# An antibody Fv against a Bacteroidales sorting domain

The target is a secretion system C-terminal sorting domain-containing protein from Bacteroidales, and the sequence used here may be just one domain of it.

Target sequence: MEKNIQIYPNPTKGRLKVEIAGYENSDRCILRIYNASGQQIFSTHATSSRTELDLSSRANGIYILYISLNDRETTWKIIKK

The site is mostly β-strand, with some adjoining loops. It includes the target strand from R72 to K77, a hydrophobic patch of Y34, I62, I64 and Y66, and the N-terminal stretch from E2 to I5.

The binder is an antibody Fv, numbered sequentially along each chain.

Starting design: VH: EVQLVESGGGLVQPGGSLRLSCAASGFSILFHSMHWVRQAPGKGLEWVASIAHLLEKSYYADSVKGRFTISADTSKNTAYLQMNSLRAEDTAVYYCARQEIIMVEWGFDYWGQGTLVTVSS VL: DIQMTQSPSSLSASVGDRVTITCRASQSIFGGLAWYQQKPGKAPKLLIYSESTRASGVPSRFSGSRSGTDFTLTISSLQPEDFATYYCQQGRFAQEKTFGQGTKVEIK

Here is the predicted structure of the unmutated complex.
């Protein structure tokens, strides 16, 4: 089954969603956020096709969202505010 | 101005080792992925290895896993490719290239001139 | 494993012709497709990234487009300096930065 990843809103005021089309219960999906200094500030496992992430308490700027979906790794630029 | 300068190529016997360097200037390799791409004489481009130092991640083509190691020294702004257990099929021009880690485009926007590695008896 | 199947492997065209090169990904790469030009004895040069965005200094006759997993590089009016080999590359997935096998463009 083909997968598709959507991340929105981007830019965000703090809250964003990672939506995985074609998500299956057997999928293993790790989500991590790094700040511009390379520090990992958040890590979680997706448990459904949609995961909410919250950067409301974090500084404005650029963040890197790392997604490992069934060991396939991608990185995504996130702009807060 | 952005520049990448490869060095360390040469003639080596099968089973030997060689270390390639990619000296970067005009940007910090900390905020980019660095890549090695090789091209055998008369052949197409083959991706070899990548390092995203900021994320502490390194990746390798199956053809070189266990034999090659990519690394970076951010204080020298230099990426390296350690090549062990070399084989004749590793003979190629080796290019260093960069990709901005925070861009979603995944293009290699700057390339070095290449360094030739020849593996033969 | 993501395969990038590029076609044609070579073509001949006249100056002024419209040239089309196609690259098919074996699965979705989320638009993470780049095109490179390589002239003999030179390093590859980035032409297009993110499927359709021209790199700095690339002439407007070069354009990229996508339909599903099919990607197209178009040269709208071929020039003598466009004699080269062109490669597509997927770069979205970190584990494999797969290149197509290349398309050699020859000027008649």
């Amino acid at each position: 089954m083909e997968k598709n990843i959507q991340i929105y809103p981007n830019p965000t005021k703090g809250r964003l969603k990672v939506e995985i089309a074609g998500y299956e219960n057997s999928d293993r999906c790790i989500l991590r956020i790094y700040n511009a200094s390379g520090q990992q500030i958040f890590s979680t496992h997706a448990t459904s096709s949609r995961t909410e992430l919250d950067l409301s308490s974090r500084a404005n700027g650029i963040y890197i969202l790392y997604i490992s979906l069934n060991d396939r790794e991608t990185t995504w630029k996130i702009i807060k505010k | 101005e952005v520049q990448l300068v490869e060095s360390g190529g040469g003639l080596v016997q099968p089973g030997g080792s060689l270390r390639l360097s990619c000296a970067a200037s005009g940007f910090s390799i900390l905020f980019h992925s660095m890549h090695w791409v090789r091209q055998a004489p008369g052949k197409g481009l083959e991706w070899v290895a990548s390092i995203a130092h900021l994320l502490e991640k390194s990746y390798y083509a199956d053809s070189v896993k266990g034999r090659f190691t990519i690394s970076a020294d951010t204080s020298k702004n230099t990426a390296y490719l350690q090549m062990n257990s070399l084989r004749a099929e590793d003979t190629a021009v080796y290019y260093c290239a960069r990709q901005e880690i925070i861009m979603v485009e995944w293009g290699f926007d700057y390339w070095g001139q290449g360094t030739l590695v020849t593996v033969s008896s | 494993d993501i395969q990038m199947t590029q076609s044609p492997s070579s073509l001949s065209a006249s100056v002024g012709d419209r040239v089309t090169i196609t690259c098919r990904a074996s699965q979705s790469i989320f638009g993470g497709l780049a095109w490179y030009q390589q002239k003999p004895g030179k390093a590859p040069k980035l032409l297009i990234y993110s499927e359709s965005t021209r790199a700095s200094g690339v002439p407007s006759r070069f354009s990229g487009s996508r339909s599903g997993t099919d990607f197209t590089l178009t040269i709208s009016s071929l020039q003598p300096e466009d004699f080269a080999t062109y490669y597509c590359q997927q770069g979205r997935f970190a584990q494999e930065k797969t290149f197509g096998q290349g398309t050699k463009v020859e000027i008649k």

All structures and binding outcomes here are predictions from modelled interfaces, not measurements. Each trial makes one or more replacements in the parent, the best design up to that point.

## The strand around target E73

Trial 1 replaces Y with R at heavy-chain position 59, in CDR-H2, and this greatly weakens predicted affinity. In the parent, Y59 packs against target E73 and hydrogen-bonds to it. Arginine looks like a natural partner for a glutamate, but the variant cannot be placed reliably on the target. Opposite charge alone seems a poor substitute for the tyrosine's fit. The parent stays.

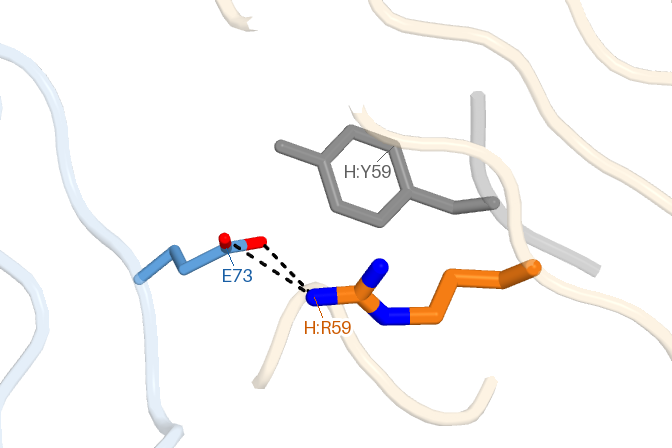
Heavy-chain Y to R at position 59 beside target E73, with the old side chain gray, the new one orange and target residues blue. Only one of the repeated predictions is pictured each time, with dashes for its possible hydrogen bonds; the text counts only contacts that most of the models share.

Trial 2 changes A to W at light-chain position 94, in CDR-L3. With this in place, predicted binding is stronger than the parent's. The alanine packs on target E73 and makes a backbone-to-backbone hydrogen bond with it. Tryptophan keeps both, extends the packing over target T74 and T75, and hydrogen-bonds to T75. The large indole probably covers strand surface that a methyl group cannot reach. Although heavy-chain I102 loses contact with target I64, this variant becomes the parent.

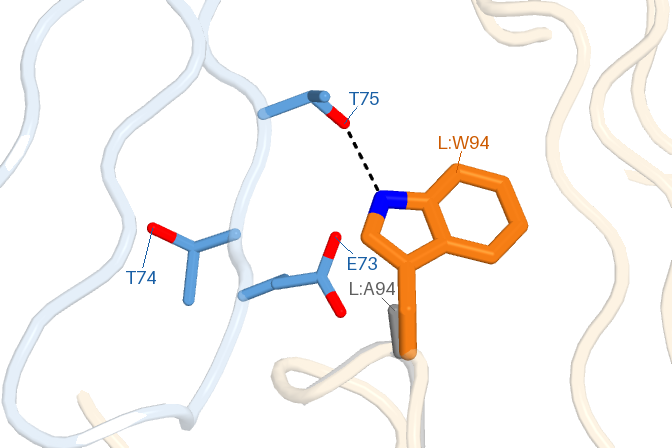
Light-chain A to W at position 94, with target E73, T74 and T75.

Trial 3 combines L to M at heavy-chain position 54, Y to D at heavy-chain 59 and F to M at light-chain 30. The variant is expected to fall far short of the parent in binding. In the parent, heavy-chain L54 lies against target G38, and light-chain F30 against target N4, I5 and W76. No trustworthy complex emerges for the variant. Aspartate removes the tyrosine ring and could repel target E73, which makes it a suspect, but the replacements cannot be separated. None is kept.

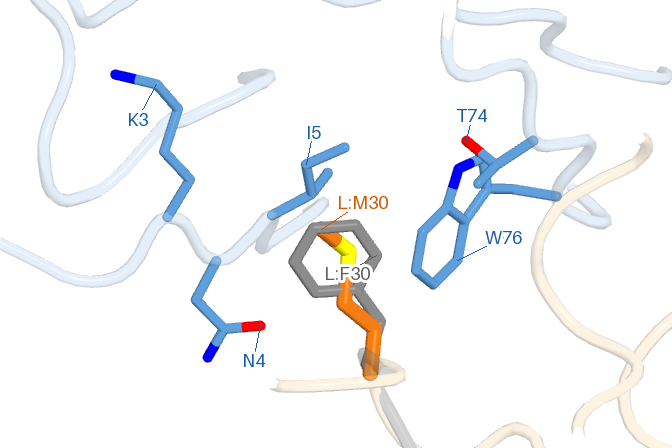
Light-chain F to M at position 30, with target K3, N4, I5, T74 and W76.

## The surface near target I5 and W76

Trial 4 makes F to I at heavy-chain position 31, W to R at heavy-chain 106 and R to Y at light-chain 92. What these produce in the model is tighter binding. Neither heavy-chain position has a persistent target contact, before or after. Light-chain R92 packs on target T74 and W76 and hydrogen-bonds to the T75 backbone. Y92 instead packs on target I5 and W76, hydrogen-bonds to the I5 backbone and uses its own backbone to bond with T74. A ring with a polar tip plausibly suits this mix of hydrophobic side chains and exposed backbone.

Elsewhere, heavy-chain L54, M103 and E105 pick up target S37, K77 and W76 respectively, while heavy-chain I102 leaves target I62. The credit belongs to the whole set, which is carried forward.

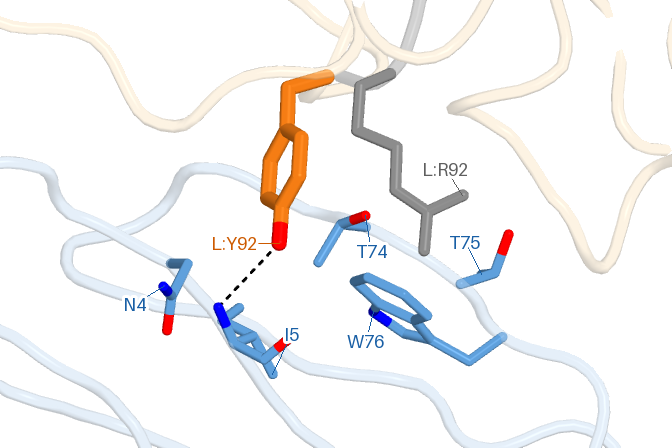
Light-chain R to Y at position 92, with target N4, I5, T74, T75 and W76.

Trial 5 changes G to A at light-chain position 32, in CDR-L1, and the binder should hold the target less tightly than the parent does. Neither residue makes a lasting target contact. However, light-chain F30 loses target I5 and L69, and light-chain R66 loses target E2, although light-chain Y92 gains packing on target T74. The added methyl may disturb a loop conformation that glycine allows. The glycine stays.

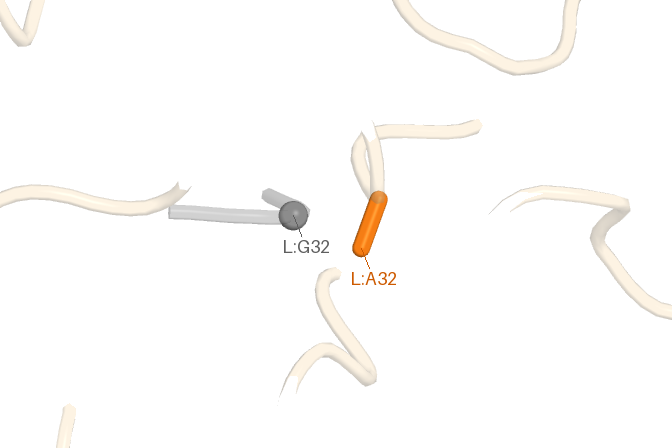
Light-chain G to A at position 32, with no target residue close enough to be drawn.

## CDR-H2 and the patch around target Y34

Trial 6 brings together L to I at heavy-chain position 55, V to L at heavy-chain 104 and Y to L at light-chain 92. Predicted affinity drops sharply. In the parent, heavy-chain L55 packs on target Y34, and heavy-chain V104 only grazes target T74 and T75. The variant has no dependable binding mode to inspect. Leucine at light-chain 92 cannot supply the tyrosine's side-chain hydrogen bond to target I5, which may contribute, but this trial does not isolate it. The parent is unchanged.

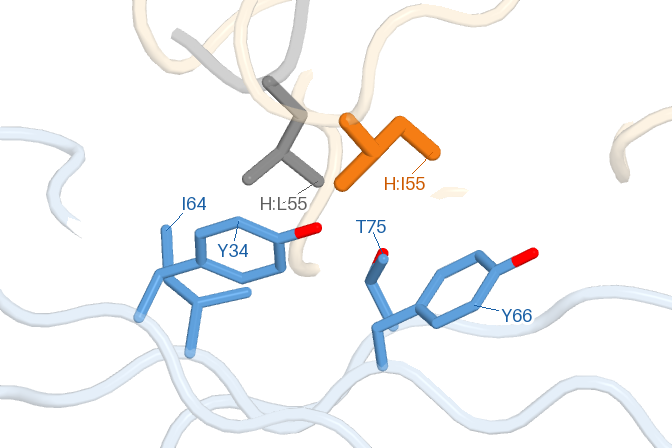
Heavy-chain L to I at position 55, with target Y34, I64, Y66 and T75.

Trial 7 makes three heavy-chain replacements: L to Q at position 30, L to V at 54 and L to I at 55. With these in place, modelled binding is stronger than the parent's. Q30 brushes target A36 and S37, where the leucine had no regular contact. Position 54 moves from target S37 and G38 onto I64, and I55 keeps the packing on target Y34. Heavy-chain I102 gains target T75, while heavy-chain K57 stops packing on target E73.

Compact, β-branched side chains may sit well on this hydrophobic patch, though no single replacement can claim the gain. All three enter the new parent, so I55 is unlikely to explain trial 6 by itself.

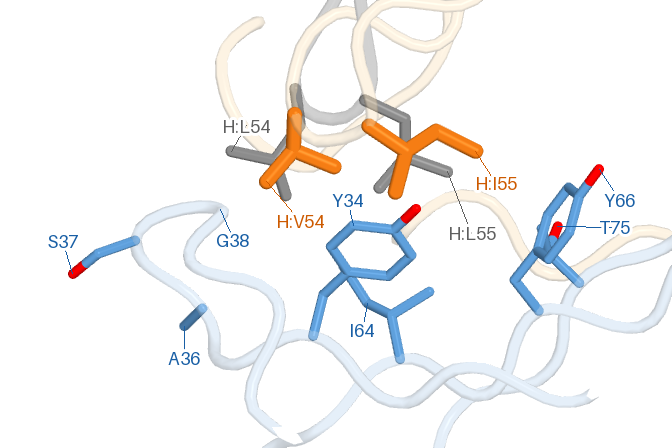
Heavy-chain L to V at position 54 and L to I at 55, with target residues including Y34, S37, G38 and I64.

## The light chain beside target D71 and N4

Trial 8 combines I to V at heavy-chain position 29, F to S at light-chain 30 and Q to R at light-chain 95. The variant is expected to bind far less well than the parent. Heavy-chain 29 has no stable target contact either way. Light-chain S30 trades the ring's packing on target K3, N4, I5 and L69 for a hydrogen bond to N4.

Light-chain Q95 hydrogen-bonds to the backbone of target D71 and E73 and to the E73 side chain, and packs on R72 and E73. Arginine keeps the D71 bond, packs on D71 and forms a salt bridge with E73, but gives up the rest. Light-chain Y92 also loses its packing on target I5 and its bond to T74. The cause is ambiguous, and the set is dropped.

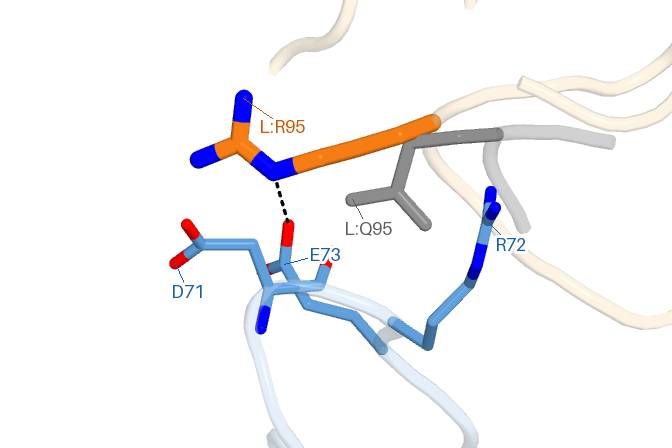
Light-chain Q to R at position 95, with target D71, R72 and E73.

Trial 9 makes G to A at heavy-chain position 107, G to A at light-chain 32 and Q to R at light-chain 95. The computed result is much weaker binding. Neither glycine has a steady hold on the target in the parent, and the variant's position is too uncertain to read contacts from. Light-chain A32 was already unfavorable alone, so the arginine need not be the only cause. Nothing is retained.

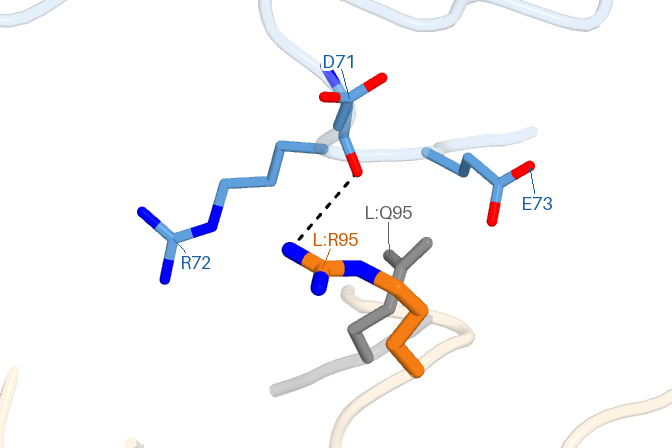
Light-chain Q to R at position 95 beside target D71, R72 and E73.

Trial 10 changes only Q to R at light-chain position 95, and this binder should bind far less tightly than the parent. Again the model finds no convincing complex. Glutamine's amide can both donate and accept hydrogen bonds along the target backbone, whereas the longer arginine side chain only donates and brings positive charge near target R72. That mismatch could account for much of trials 8 and 9. The glutamine stays.

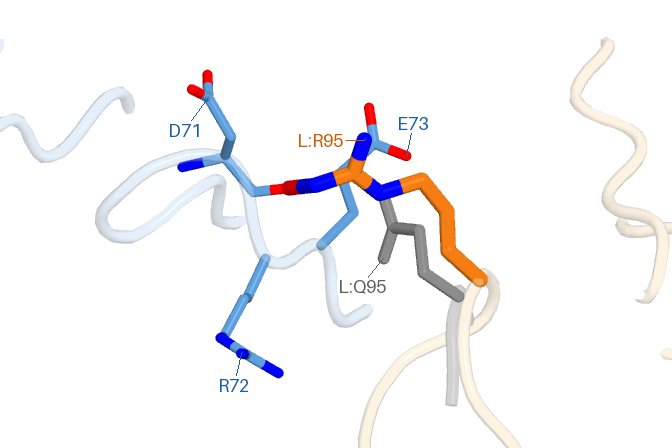
Target D71, R72 and E73 around the light-chain Q to R replacement at position 95.

Trial 11 changes only F to S at light-chain position 30, which leaves predicted affinity about as it is. The ring's packing on target K3, N4, I5 and L69 gives way to a glancing contact with N4. Light-chain Y92 loses its backbone bond to target T74, while heavy-chain V104 gains target W76. The phenylalanine apparently contributes less than its footprint suggests, or the rest of the interface compensates. The parent is retained.

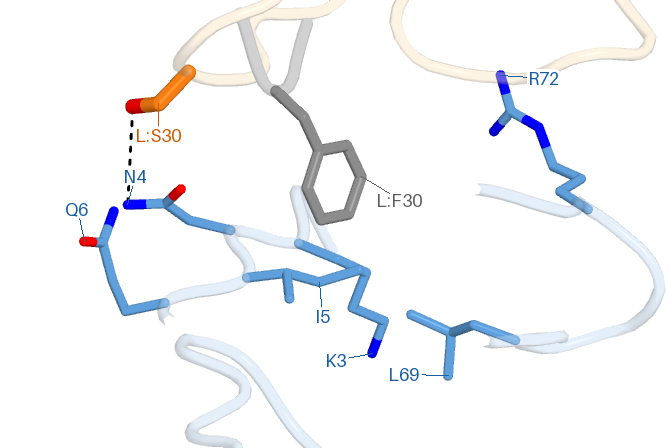
Light-chain F to S at position 30, with target residues including K3, N4, I5 and L69.

## CDR-H1 and CDR-H3

Trial 12 replaces S with P at heavy-chain position 33. With proline in place, predicted binding is weaker than the parent's. Neither residue consistently touches the target. Light-chain Y92 loses target I5, while heavy-chain I55 gains target I64 and light-chain S28 gains target E2. These shifts do not clearly explain the result, though proline may strain the CDR-H1 backbone. The serine stays.

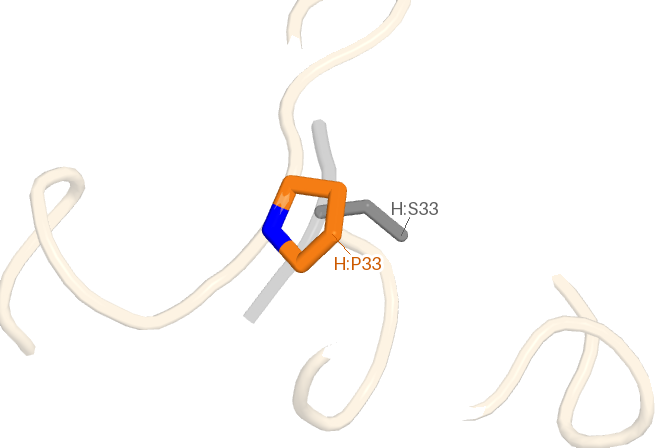
Heavy-chain S to P at position 33, with no target residue near enough to be drawn.

Trial 13 changes V to L at heavy-chain position 104, and the variant is expected to fall short of the parent in binding. Both side chains pack on target T74, but with leucine, heavy-chain I101 loses target K77, heavy-chain E105 loses target W76 and light-chain Y92 loses target I5. The longer side chain may push its neighbors away, and could also have contributed in trial 6. The valine is kept.

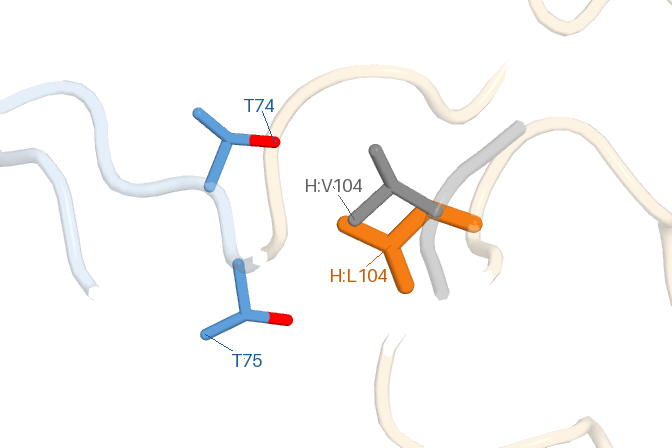
Heavy-chain V to L at position 104, with target T74 and T75.

## CDR-L3 along target R72 and E73

Trial 14 combines Y to W at heavy-chain position 59, F to G at light-chain 30 and Q to W at light-chain 95. In the model, these produce much weaker binding. Heavy-chain W59 preserves the hydrogen bond and packing with target E73, while light-chain G30 loses the ring's contacts. Light-chain W95 packs on target R72 and E73 without the glutamine's hydrogen bonds. The binder also shifts, and heavy-chain I102 loses its backbone bond to target T75. Bulk may be no substitute for polar fit at position 95, though the effects are mixed together. The parent stands.

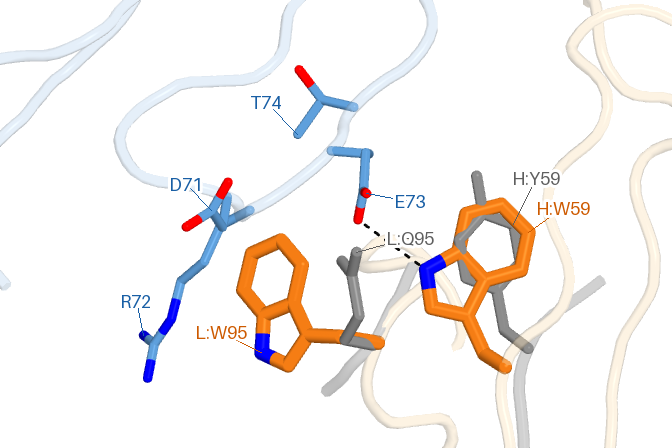
Light-chain Q to W at position 95 and heavy-chain Y to W at 59, with target D71, R72, E73 and T74.

Trial 15 makes M to W at heavy-chain position 103, F to E at light-chain 93 and Q to P at light-chain 95. This binder should hold the target far more weakly than the parent does. Heavy-chain W103 packs on target K77 as the methionine did, while its CDR-H3 neighbors rearrange. Light-chain E93 exchanges packing across target R72, E73 and T74 for a salt bridge with R72, and light-chain P95 scarcely reaches target E73. The new charge pair probably cannot repay the lost packing and hydrogen bonds. The set is discarded.

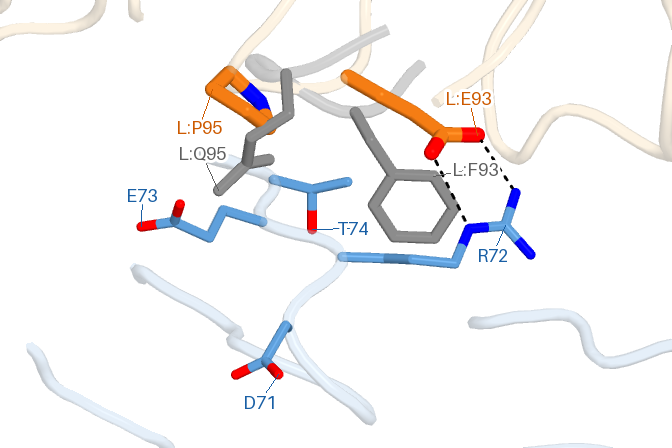
Light-chain F to E at position 93 and Q to P at 95, with target D71, R72, E73 and T74.

Trial 16 changes I to V at heavy-chain position 55, F to Y at light-chain 93 and Q to R at light-chain 95. Predicted affinity falls steeply. No reliable complex is found, so we cannot tell whether V55 still reaches target Y34 or Y93 still lies along the strand. The arginine alone was enough for such a loss in trial 10, leaving the two conservative replacements unjudged. None is adopted.

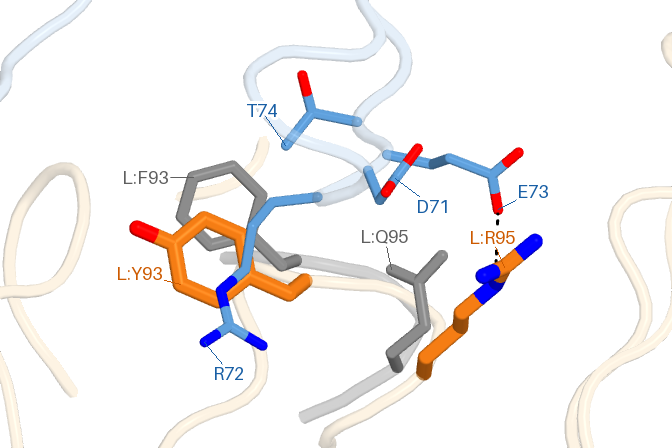
Light-chain Q to R at position 95 and F to Y at 93, with target D71, R72, E73 and T74.

## The whole interface

The best design is the one from trial 7, which has a confidently modelled interface and is predicted to bind far better than the start. It carries heavy-chain Q30, I31, V54, I55 and R106, and light-chain Y92 and W94.

Final design: VH: EVQLVESGGGLVQPGGSLRLSCAASGFSIQIHSMHWVRQAPGKGLEWVASIAHVIEKSYYADSVKGRFTISADTSKNTAYLQMNSLRAEDTAVYYCARQEIIMVERGFDYWGQGTLVTVSS VL: DIQMTQSPSSLSASVGDRVTITCRASQSIFGGLAWYQQKPGKAPKLLIYSESTRASGVPSRFSGSRSGTDFTLTISSLQPEDFATYYCQQGYFWQEKTFGQGTKVEIK

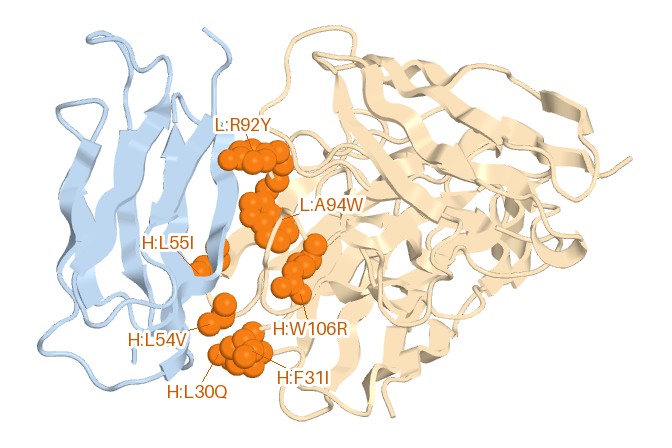
The final complex, with the target pale blue, the binder pale orange and side chains that differ from the start as orange spheres.

The predictions favor a binder that follows the target strand from R72 to K77 with both packing and backbone hydrogen bonds. In the light chain, that means tryptophan at 94 and glutamine at 95, each supported by a single-replacement trial. Aromatic rings at 92 and 93 also appear suitable, although that evidence comes from combined replacements.

In the heavy chain, the predictions favor tyrosine at 59 against target E73, which also forms a salt bridge with heavy-chain K57. Compact hydrophobic residues appear to suit 54 and 55 against target I64 and Y34, and valine is preferred to leucine at 104. Light-chain 30, despite its broad contact, tolerates serine.

The models argue against arginine at heavy-chain 59 or light-chain 95, however inviting the nearby acidic residues look. They also disfavor alanine at light-chain 32 and proline at heavy-chain 33, positions that probably matter through loop shape rather than direct contact.